Shaping a minibinder against a Bacteroides acyltransferase

The target was an acyltransferase from Bacteroides, possibly a single domain of it: MIMNIRSKVWGILVDLYPRYLRWRYGMDIGKNCRISWKAHLDKSVNPKGIHIGDNTWVLSGAMILAHDHCRSLKADTYIGKNCVIGVRSIIMPGLSVGNQVVIGGGSVVTKNIHSNCIAAGNPAKILKENVNVQNGKILMN

The starting design was a minibinder of 78 residues: DEEMEAEALRLARRAYQVMVKYGSEKALRKALRELGKGKSRREKFAIMVMLGEVMAENDGDPDPPEPSEESWEDLFNN

Co-folded model of the target and the binder:
């Protein structure tokens, strides 16, 4: 049986990228995170202002900002544990997203988001409360 | 370190070309073993990270895959 070499390599690499971000940029990233290589993190201005809790997934094209470009000010951004930051979503600088939060794809988060909810839209609004999220999946009751 | 990353990127591009040309795990492992001769663990790690950069740039990155049980070091040793 011959496994697709690209899929195998990606399976090995999924664990490496968070380690690289921590080592190279000093980002505060928890364990078992899955971060897309195409995610936009604040590598140049305030990489140490990126705080991501354990088991959080940051999907392709998502942006987590930790500085206010217009004012050139650093503003640390916090994402809790067991979150899913949706494809091409944006977390504005200086915000806190709680634990077990799903941010819908394409959303723009402009205010703090409490734990255990699903938020989406531009500006993002809470769509559902009392959700449980683990390892990138919403757990059904 | 910028110099280590630039060299790692250069070597990762070579490994990527082997992967694309032959489509073979055996060929990739042979290439990585040769490129890794005399390199530190940190240098080999950088090569692997840069391989991810090259793959994402050229192929797009997938939704997060299931983690492999094989370690990244095994690609250089097997």
């Amino acid at each position: 049986m011959i496994m697709n070499i690209r899929s195998k390599v990606w399976g090995i690499l999924v664990d490496l990228y968070p380690r690289y971000l921590r080592w190279r940029y000093g980002m505060d990233i928890g364990k078992n995170c899955r971060i897309s290589w195409k995610a936009h993190l604040d590598k140049s201005v305030n990489p140490k202002g990126i705080h991501i809790g354990d088991n959080t997934w940051v999907l392709s094209g998502a942006m987590i900002l930790a500085h206010d470009h217009c004012r050139s000010l650093k503003a640390d951004t916090y994402i809790g544990k067991n979150c899913v930051i949706g494809v091409r979503s944006i977390i504005m600088p200086g915000l806190s997203v709680g634990n077990q939060v799903v941010i819908g794809g394409g959303s723009v988060v402009t205010k703090n988001i409490h734990s255990n909810c699903i938020a989406a839209g531009n500006p993002a609004k809470i769509l559902k409360e009392n959700v449980n999220v683990q390892n990138g999946k919403i757990l059904m009751n | 370190d910028e110099e280590m990353e630039a060299e790692a990127l250069r070597l990762a591009r070579r490994a990527y070309q082997v992967m694309v040309k032959y489509g073979s795990e055996k060929a990739l492992r042979k290439a990585l073993r040769e490129l890794g001769k005399g390199k530190s663990r940190r240098e080999k790690f950088a090569i692997m990270v840069m391989l991810g950069e090259v793959m994402a740039e050229n192929d797009g990155d997938p939704d997060p895959p299931e983690p492999s049980e094989e370690s990244w070091e095994d690609l250089f040793n097997n």

The site followed the target's helical N-terminal region, where the nonpolar Ile5, Val9, Trp10, Ile12, Val14, Leu16, Tyr20 and Trp23 lay among the positively charged Arg6, Lys8, Arg19 and Arg24. Target loops added Arg34, Ser36, Trp37, Lys38 and Trp57. The binder met this surface with four helices and a long, proline-rich loop between the last two. All structures and outcomes described here were predicted by computation, and none was measured.

The first round changed glutamate 5 to asparagine, methionine 19 to glutamate and tryptophan 72 to methionine, and the design ranked worse than the start. In the binder's first helix, Glu5 had hydrogen-bonded to target Tyr20 and formed a salt bridge with target Arg24; the shorter, neutral asparagine only grazed them. The new Glu19 paired with target Arg6, and Met72 kept the contact with target Leu16, but this apparently did not compensate.

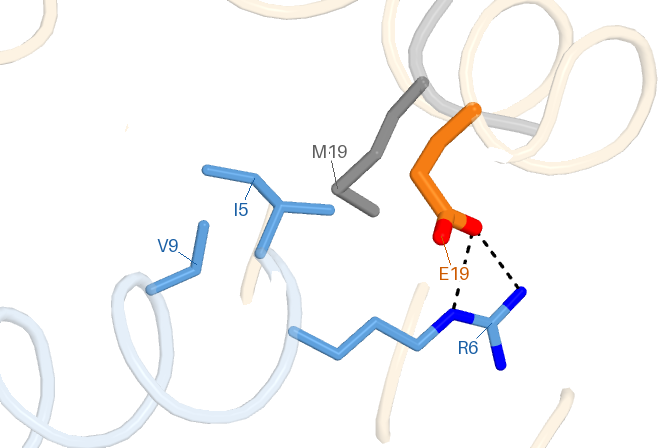
Methionine 19 to glutamate near target Ile5, Arg6 and Val9, with the old side chain gray, the new one orange and target residues blue. Throughout, dashed lines are the polar contacts of just the one model drawn; a bond that most other predictions lack is treated as absent in the text.

Aspartate 1 to asparagine, glutamate 5 to aspartate and alanine 56 to tyrosine also ranked worse. Binder position 1 was peripheral either way, and Tyr56, in the third helix, gained contact with target Trp37 and Lys38. Binder Asp5 kept the salt bridge to target Arg24 but lost the hydrogen bond to Tyr20, suggesting that reach mattered here as well as charge.

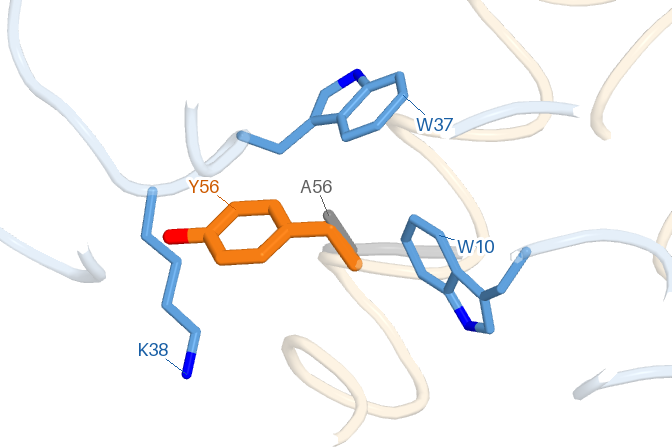
Alanine 56 to tyrosine beside target Trp10, Trp37 and Lys38.

The third round, methionine 55 to arginine with proline 67 to serine, ranked worse. From the third helix, binder Met55 had lain against target Arg6, Val9 and Trp10. Arginine kept only Trp10 and brought positive charge to an already positive region. In the binder's long loop, serine gave up the proline's contacts with target Val14 and Arg34.

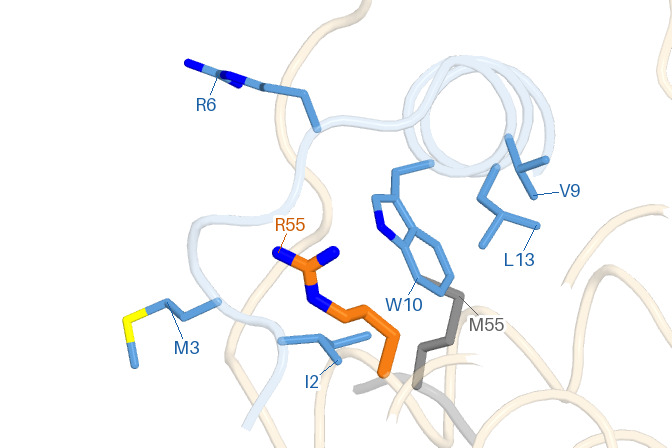
Methionine 55 to arginine among target Ile2, Met3, Arg6, Val9, Trp10 and Leu13.

Next came glutamate 5 to isoleucine, phenylalanine 45 to isoleucine and proline 62 to asparagine, which ranked worse. Binder Ile5 touched target Trp23 but could make neither of the glutamate's polar bonds. The ring of binder Phe45, in the third helix, had spanned target Leu16, Arg19 and Tyr20, whereas isoleucine reached only Leu16. The loop also lost its proline contact with target Trp10.

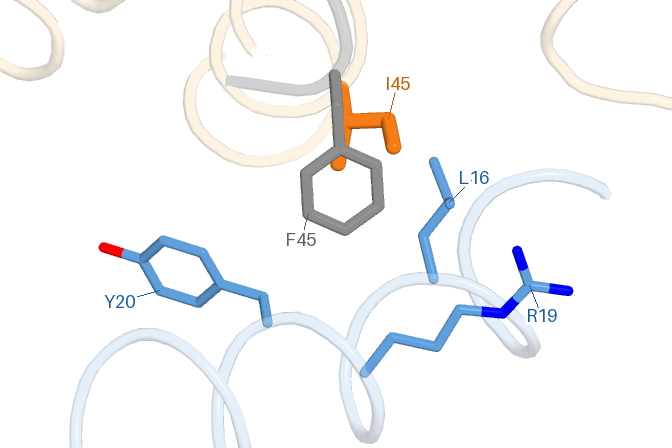
Phenylalanine 45 to isoleucine opposite target Leu16, Arg19 and Tyr20.

With leucine 28 to phenylalanine and methionine 48 to leucine, the design ranked better. In the binder's second helix, Leu28 had touched target Ile5, and the larger ring covered Val9 too. Binder Met19 also gained contact with that valine, while Leu48 kept target Leu16 and released Leu13. Fuller burial of the nonpolar Ile5 and Val9 patch was a plausible cause, though neither mutation was tried alone. Both were carried forward in the running best.

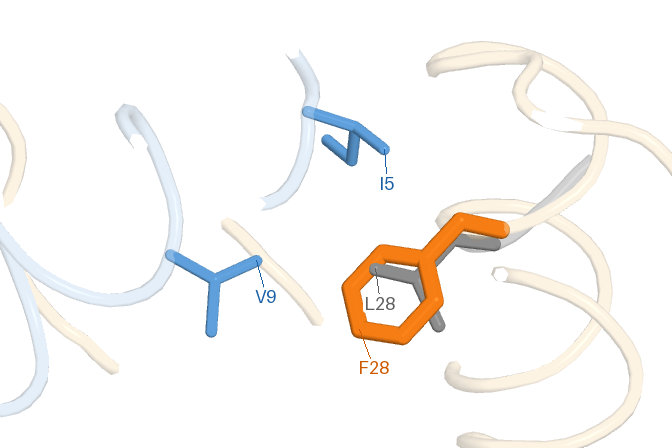
Leucine 28 to phenylalanine beside target Ile5 and Val9.

The sixth round combined glycine 23 to aspartate, methionine 50 to glutamine and methionine 55 to glutamate, and it ranked far worse. Binder position 23 stayed marginal, but Gln50 let go of target Tyr20, and Glu55 lost target Val9 while forming a salt bridge with Arg6. One ion pair seemed a poor exchange for two nonpolar side chains on the third helix.

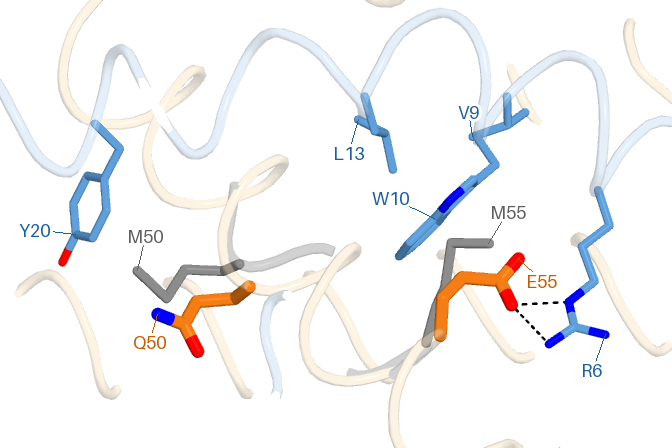
Methionine 55 to glutamate and methionine 50 to glutamine, with target Arg6, Val9, Trp10, Leu13 and Tyr20.

A design bearing glutamate 25 to arginine, aspartate 61 to serine and glutamate 66 to aspartate ranked far worse as well. In the second helix, binder Arg25 replaced a salt bridge to target Lys8 with a like charge, which would be expected to repel. In the loop, binder Ser61 still hydrogen-bonded to target Ser36, but lost Trp10 and the bonds to Ser60 and the Trp37 backbone. Binder position 66 remained at the fringe.

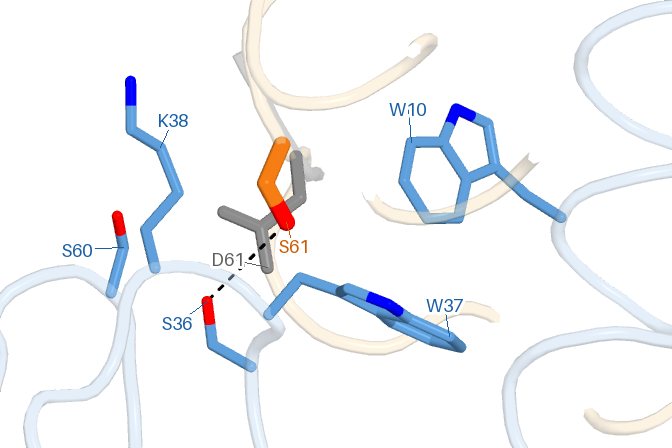
Aspartate 61 to serine amid target Trp10, Ser36, Trp37, Lys38 and Ser60.

Arginine 41 to tyrosine and phenylalanine 45 to tyrosine together ranked worse. The first removed a like charge near target Arg19. The second preserved the ring's contacts and added hydrogen bonds to the backbone of target Leu16 and Tyr20. Although binder Met50 lost its hold on target Tyr20, the contacts did not clearly explain the decline.

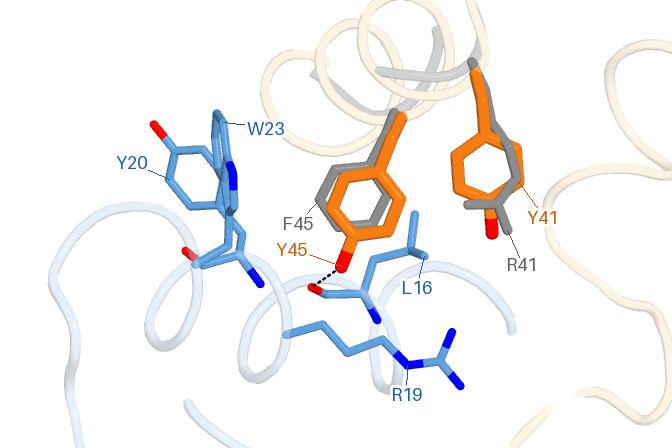
Phenylalanine 45 to tyrosine and arginine 41 to tyrosine, facing target Leu16, Arg19, Tyr20 and Trp23.

In the ninth round, glutamate 5 to isoleucine, arginine 41 to asparagine and valine 49 to leucine ranked worse. Neither Ile5 nor Asn41 of the binder engaged the target, so the glutamate's bonds were again forfeited. Binder Leu49 touched target Leu16, Tyr20 and Trp37 but lost a backbone hydrogen bond to Trp37. It may also have crowded binder Phe45, which parted from target Tyr20.

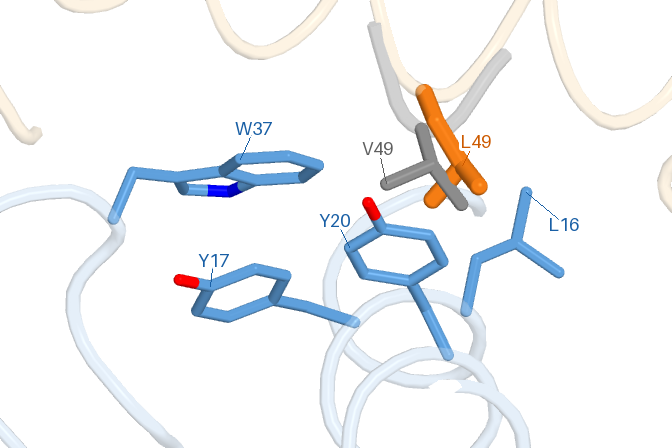
Valine 49 to leucine among target Leu16, Tyr17, Tyr20 and Trp37.

Leucine 51 to phenylalanine, aspartate 59 to glutamate and proline 67 to glycine produced a design that ranked worse. Binder Phe51 reached target Val9, but binder Met19 and Met55 both lost it, perhaps displaced by the ring. Binder Glu59 maintained the salt bridge to target Arg6. Glycine, like serine earlier, could not reproduce the proline's fit against target Val14 and Arg34, and may have loosened the loop.

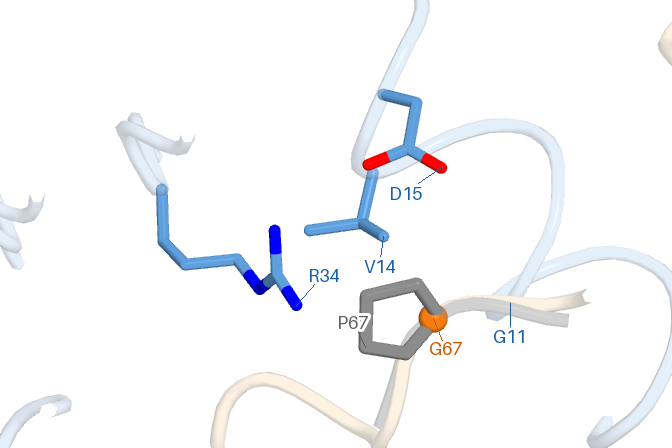
Proline 67 to glycine near target Gly11, Val14, Asp15 and Arg34.

The combination of glutamate 5 to phenylalanine, valine 20 to glutamine and methionine 55 to glutamate ranked far worse. The binder could not be placed reliably, so no new contacts could be read. Binder Val20 had only brushed target Arg6, making the loss of the well-connected Glu5 and Met55 the likelier explanation.

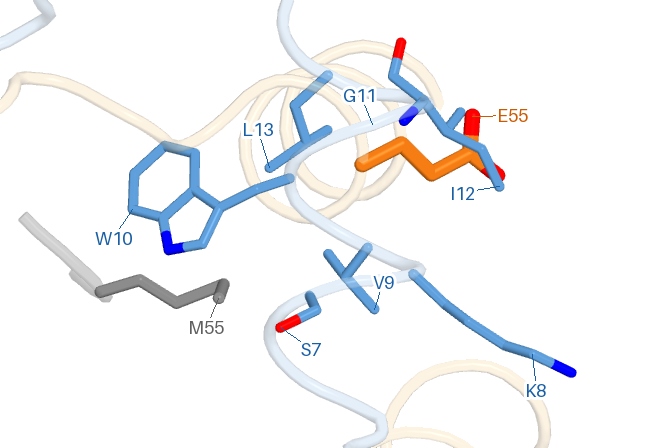
Methionine 55 to glutamate, with the variant laid onto the earlier design's pose beside target residues Ser7 through Leu13.

The twelfth round introduced arginine 42 to lysine, alanine 46 to leucine and proline 64 to asparagine, and it ranked better. In the running best, binder positions 42 and 46 had made no lasting contact. Now Lys42 lay against target Trp23, and Leu46 against both Tyr20 and Trp23, extending the third helix's cover of these aromatic rings. In the loop, binder Asn64 gave up target Leu59, kept Trp57 and hydrogen-bonded to Arg34. Any of these could have helped, and all three entered the running best.

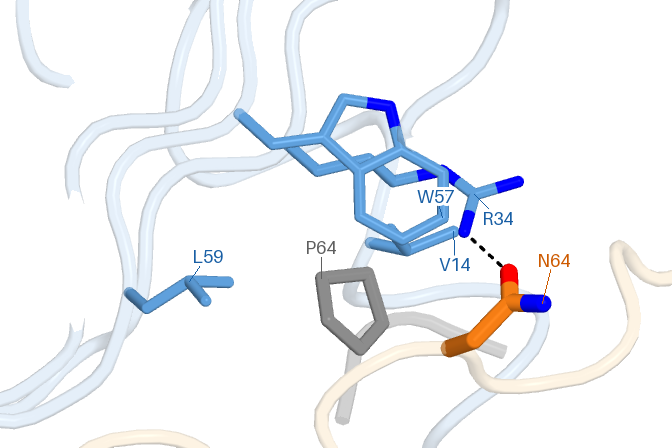
Proline 64 to asparagine with target Val14, Arg34, Trp57 and Leu59.

Arginine 29 to proline, phenylalanine 45 to isoleucine and glutamate 66 to isoleucine ranked worse than that design. Proline removed a like charge near target Lys8, but it tends to distort helices, and nearby binder Glu25 lost its packing against target Ile5 and Lys8. Binder Ile45 merely skimmed the surface that the phenylalanine had covered, and position 66 stayed peripheral.

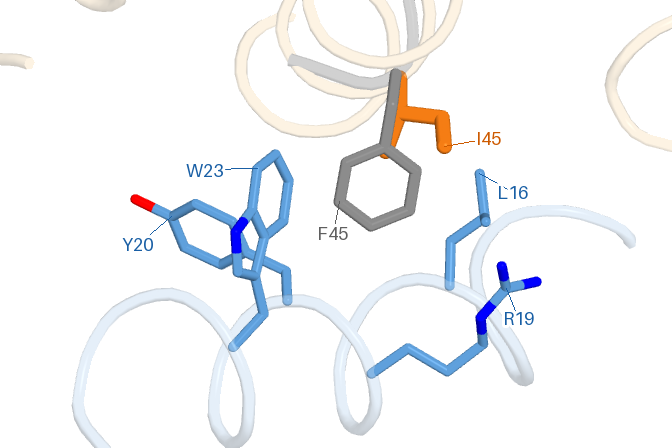
Phenylalanine 45 to isoleucine across from target Leu16, Arg19, Tyr20 and Trp23.

After methionine 19 to tyrosine and aspartate 61 to threonine, the design ranked far worse. Binder Tyr19 reached target Ile5 and the Ile2 backbone but left Val9. Binder Thr61 kept target Trp10 and lost the hydrogen bonds to Ser36 and the Trp37 backbone. The two mutations' shares of the decline could not be separated.

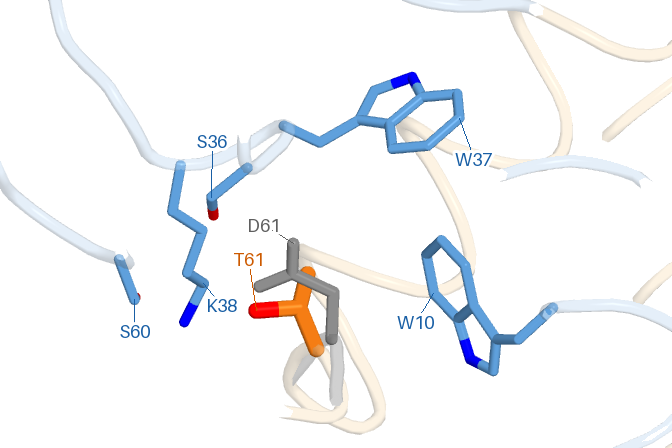
Aspartate 61 to threonine near target Trp10, Ser36, Trp37, Lys38 and Ser60.

The fifteenth round, arginine 41 to lysine, methionine 55 to arginine and leucine 75 to glutamine, ranked far worse. Binder Lys41 made no contact, and Gln75, in the fourth helix, set a polar group against target Ile12. Binder Arg55 hydrogen-bonded to the backbone of target Arg6 but lost Val9. Every charged replacement for Met55 that could be placed had lost this contact, suggesting a need for a nonpolar side chain.

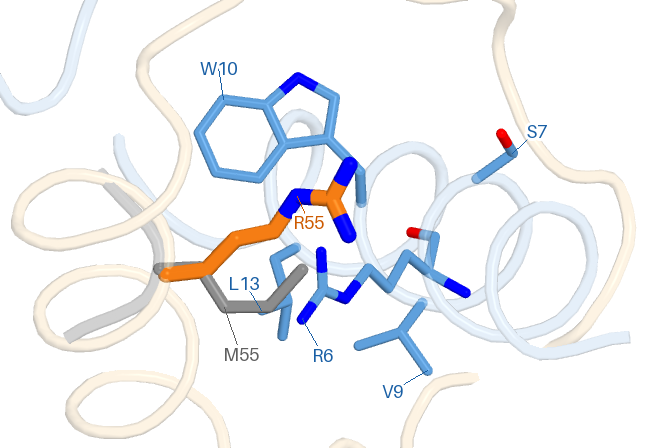
Methionine 55 to arginine alongside target Arg6, Ser7, Val9, Trp10 and Leu13.

Aspartate 1 to serine with proline 65 to leucine ranked worse. Binder position 1 was clear of the target in both forms, which pointed to the loop. There, Leu65 gained a backbone hydrogen bond to target Arg34 but abandoned Trp10 and Val14, and binder Asn64 lost its own bond to Arg34. Leucine was perhaps too long for the proline's niche.

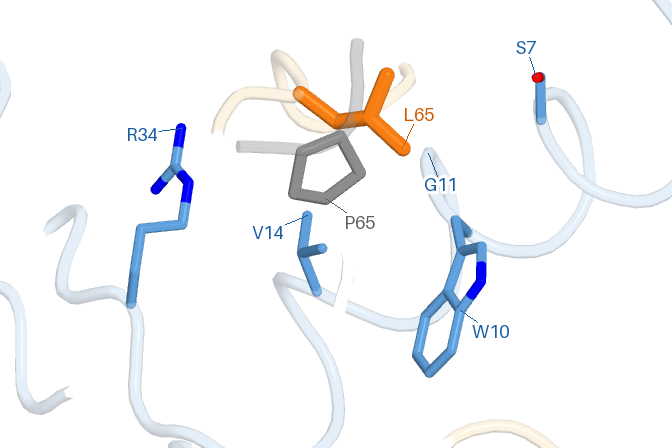
Proline 65 to leucine with target Ser7, Trp10, Gly11, Val14 and Arg34.

The pairing of glutamate 5 to tyrosine and proline 62 to leucine ranked far worse. Binder Tyr5 hydrogen-bonded to target Arg24, but without the salt bridge or the link to Tyr20. Binder Leu62 still touched target Trp10, though it may have made the loop less rigid. The size of the drop was not evident from the contacts.

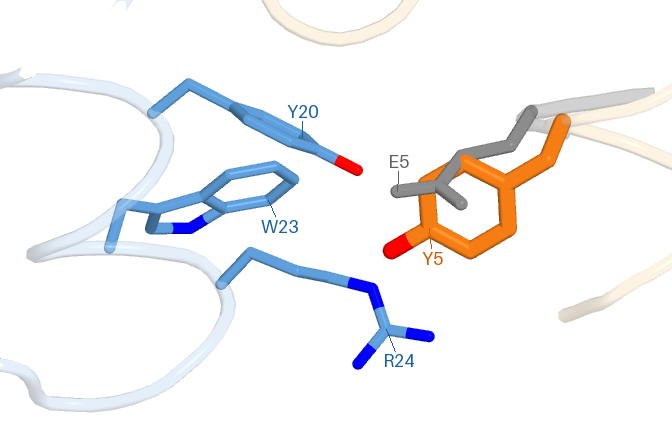
Glutamate 5 to tyrosine beside target Tyr20, Trp23 and Arg24.

Valine 20 to glutamate, leucine 46 to valine and tryptophan 72 to tyrosine left the ranking about the same, and they were not kept. Binder Glu20 gained a salt bridge to target Arg6, while the smaller Val46 held target Trp23 but lost Tyr20. Binder Tyr72 preserved the aromatic contact with target Leu16. Gains and losses may have cancelled.

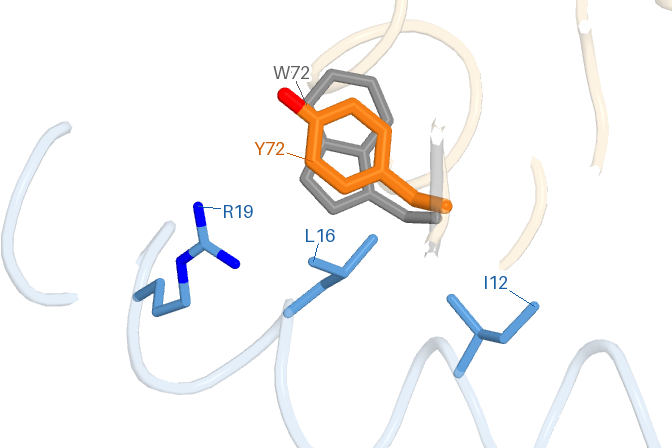
Tryptophan 72 to tyrosine near target Ile12, Leu16 and Arg19.

In the nineteenth round, aspartate 61 to valine and proline 65 to valine ranked about level with the running best, which stood. The compact binder Val65 retained target Trp10 and Val14, as leucine had not. Binder Val61 touched only target Lys38 and made none of the aspartate's hydrogen bonds. Those bonds therefore appeared dispensable, at least in this pairing, and their loss alone was unlikely to explain the earlier drops with serine and threonine.

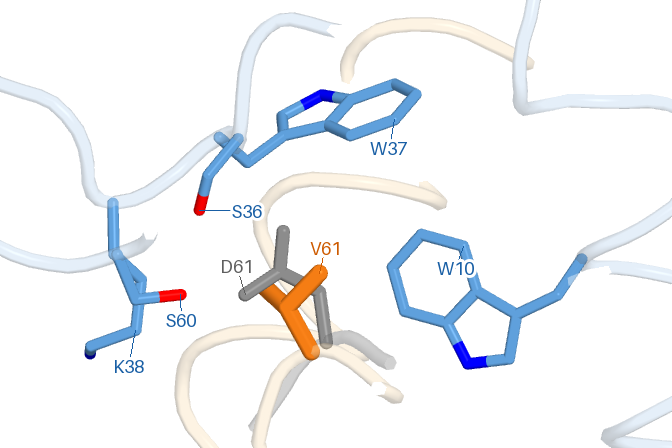
Aspartate 61 to valine among target Trp10, Ser36, Trp37, Lys38 and Ser60.

The best design overall came from the twelfth round. It carried leucine 28 to phenylalanine, arginine 42 to lysine, alanine 46 to leucine, methionine 48 to leucine and proline 64 to asparagine. It ranked far better than the start, with a confidently predicted interface: DEEMEAEALRLARRAYQVMVKYGSEKAFRKALRELGKGKSRKEKFLILVMLGEVMAENDGDPDNPEPSEESWEDLFNN

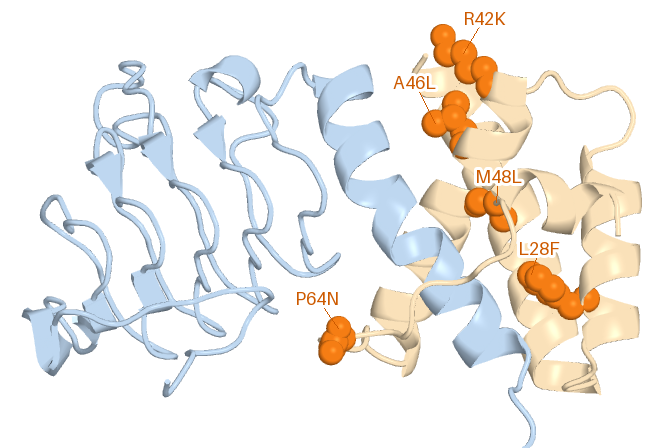
The whole final complex, with the target pale blue, the binder pale orange and the side chains that differ from the start as orange spheres.

For this target, the predictions favored broad nonpolar cover of the N-terminal region, although mutations always came in groups and single positions remain inferences. Binder Phe28 and Met19 served the patch around target Ile5 and Val9, and Met55 joined Val9 to Trp10. Binder Phe45, Leu46, Leu48, Val49, Met50 and the aliphatic stem of Lys42 covered target Leu16, Tyr20 and Trp23. Acidic side chains suited the positive residues at the edges: binder Glu5 for target Arg24 and Tyr20, Glu25 for Lys8, and Asp59 for Arg6. In the binder's loop, the favored choices were proline at 62 and 67, a compact nonpolar residue at 65, and asparagine at 64 facing target Arg34. Binder position 61 appeared to accept aspartate or valine, and position 72 tryptophan or tyrosine.

The predictions disfavored replacing binder Glu5, putting a charge at 55, reversing the charge at 25, or exchanging Phe45 for isoleucine. Removing like charges at binder positions 29 and 41 brought no evident reward, and new hydrogen bonds or salt bridges did not improve a design that surrendered nonpolar contact to make them.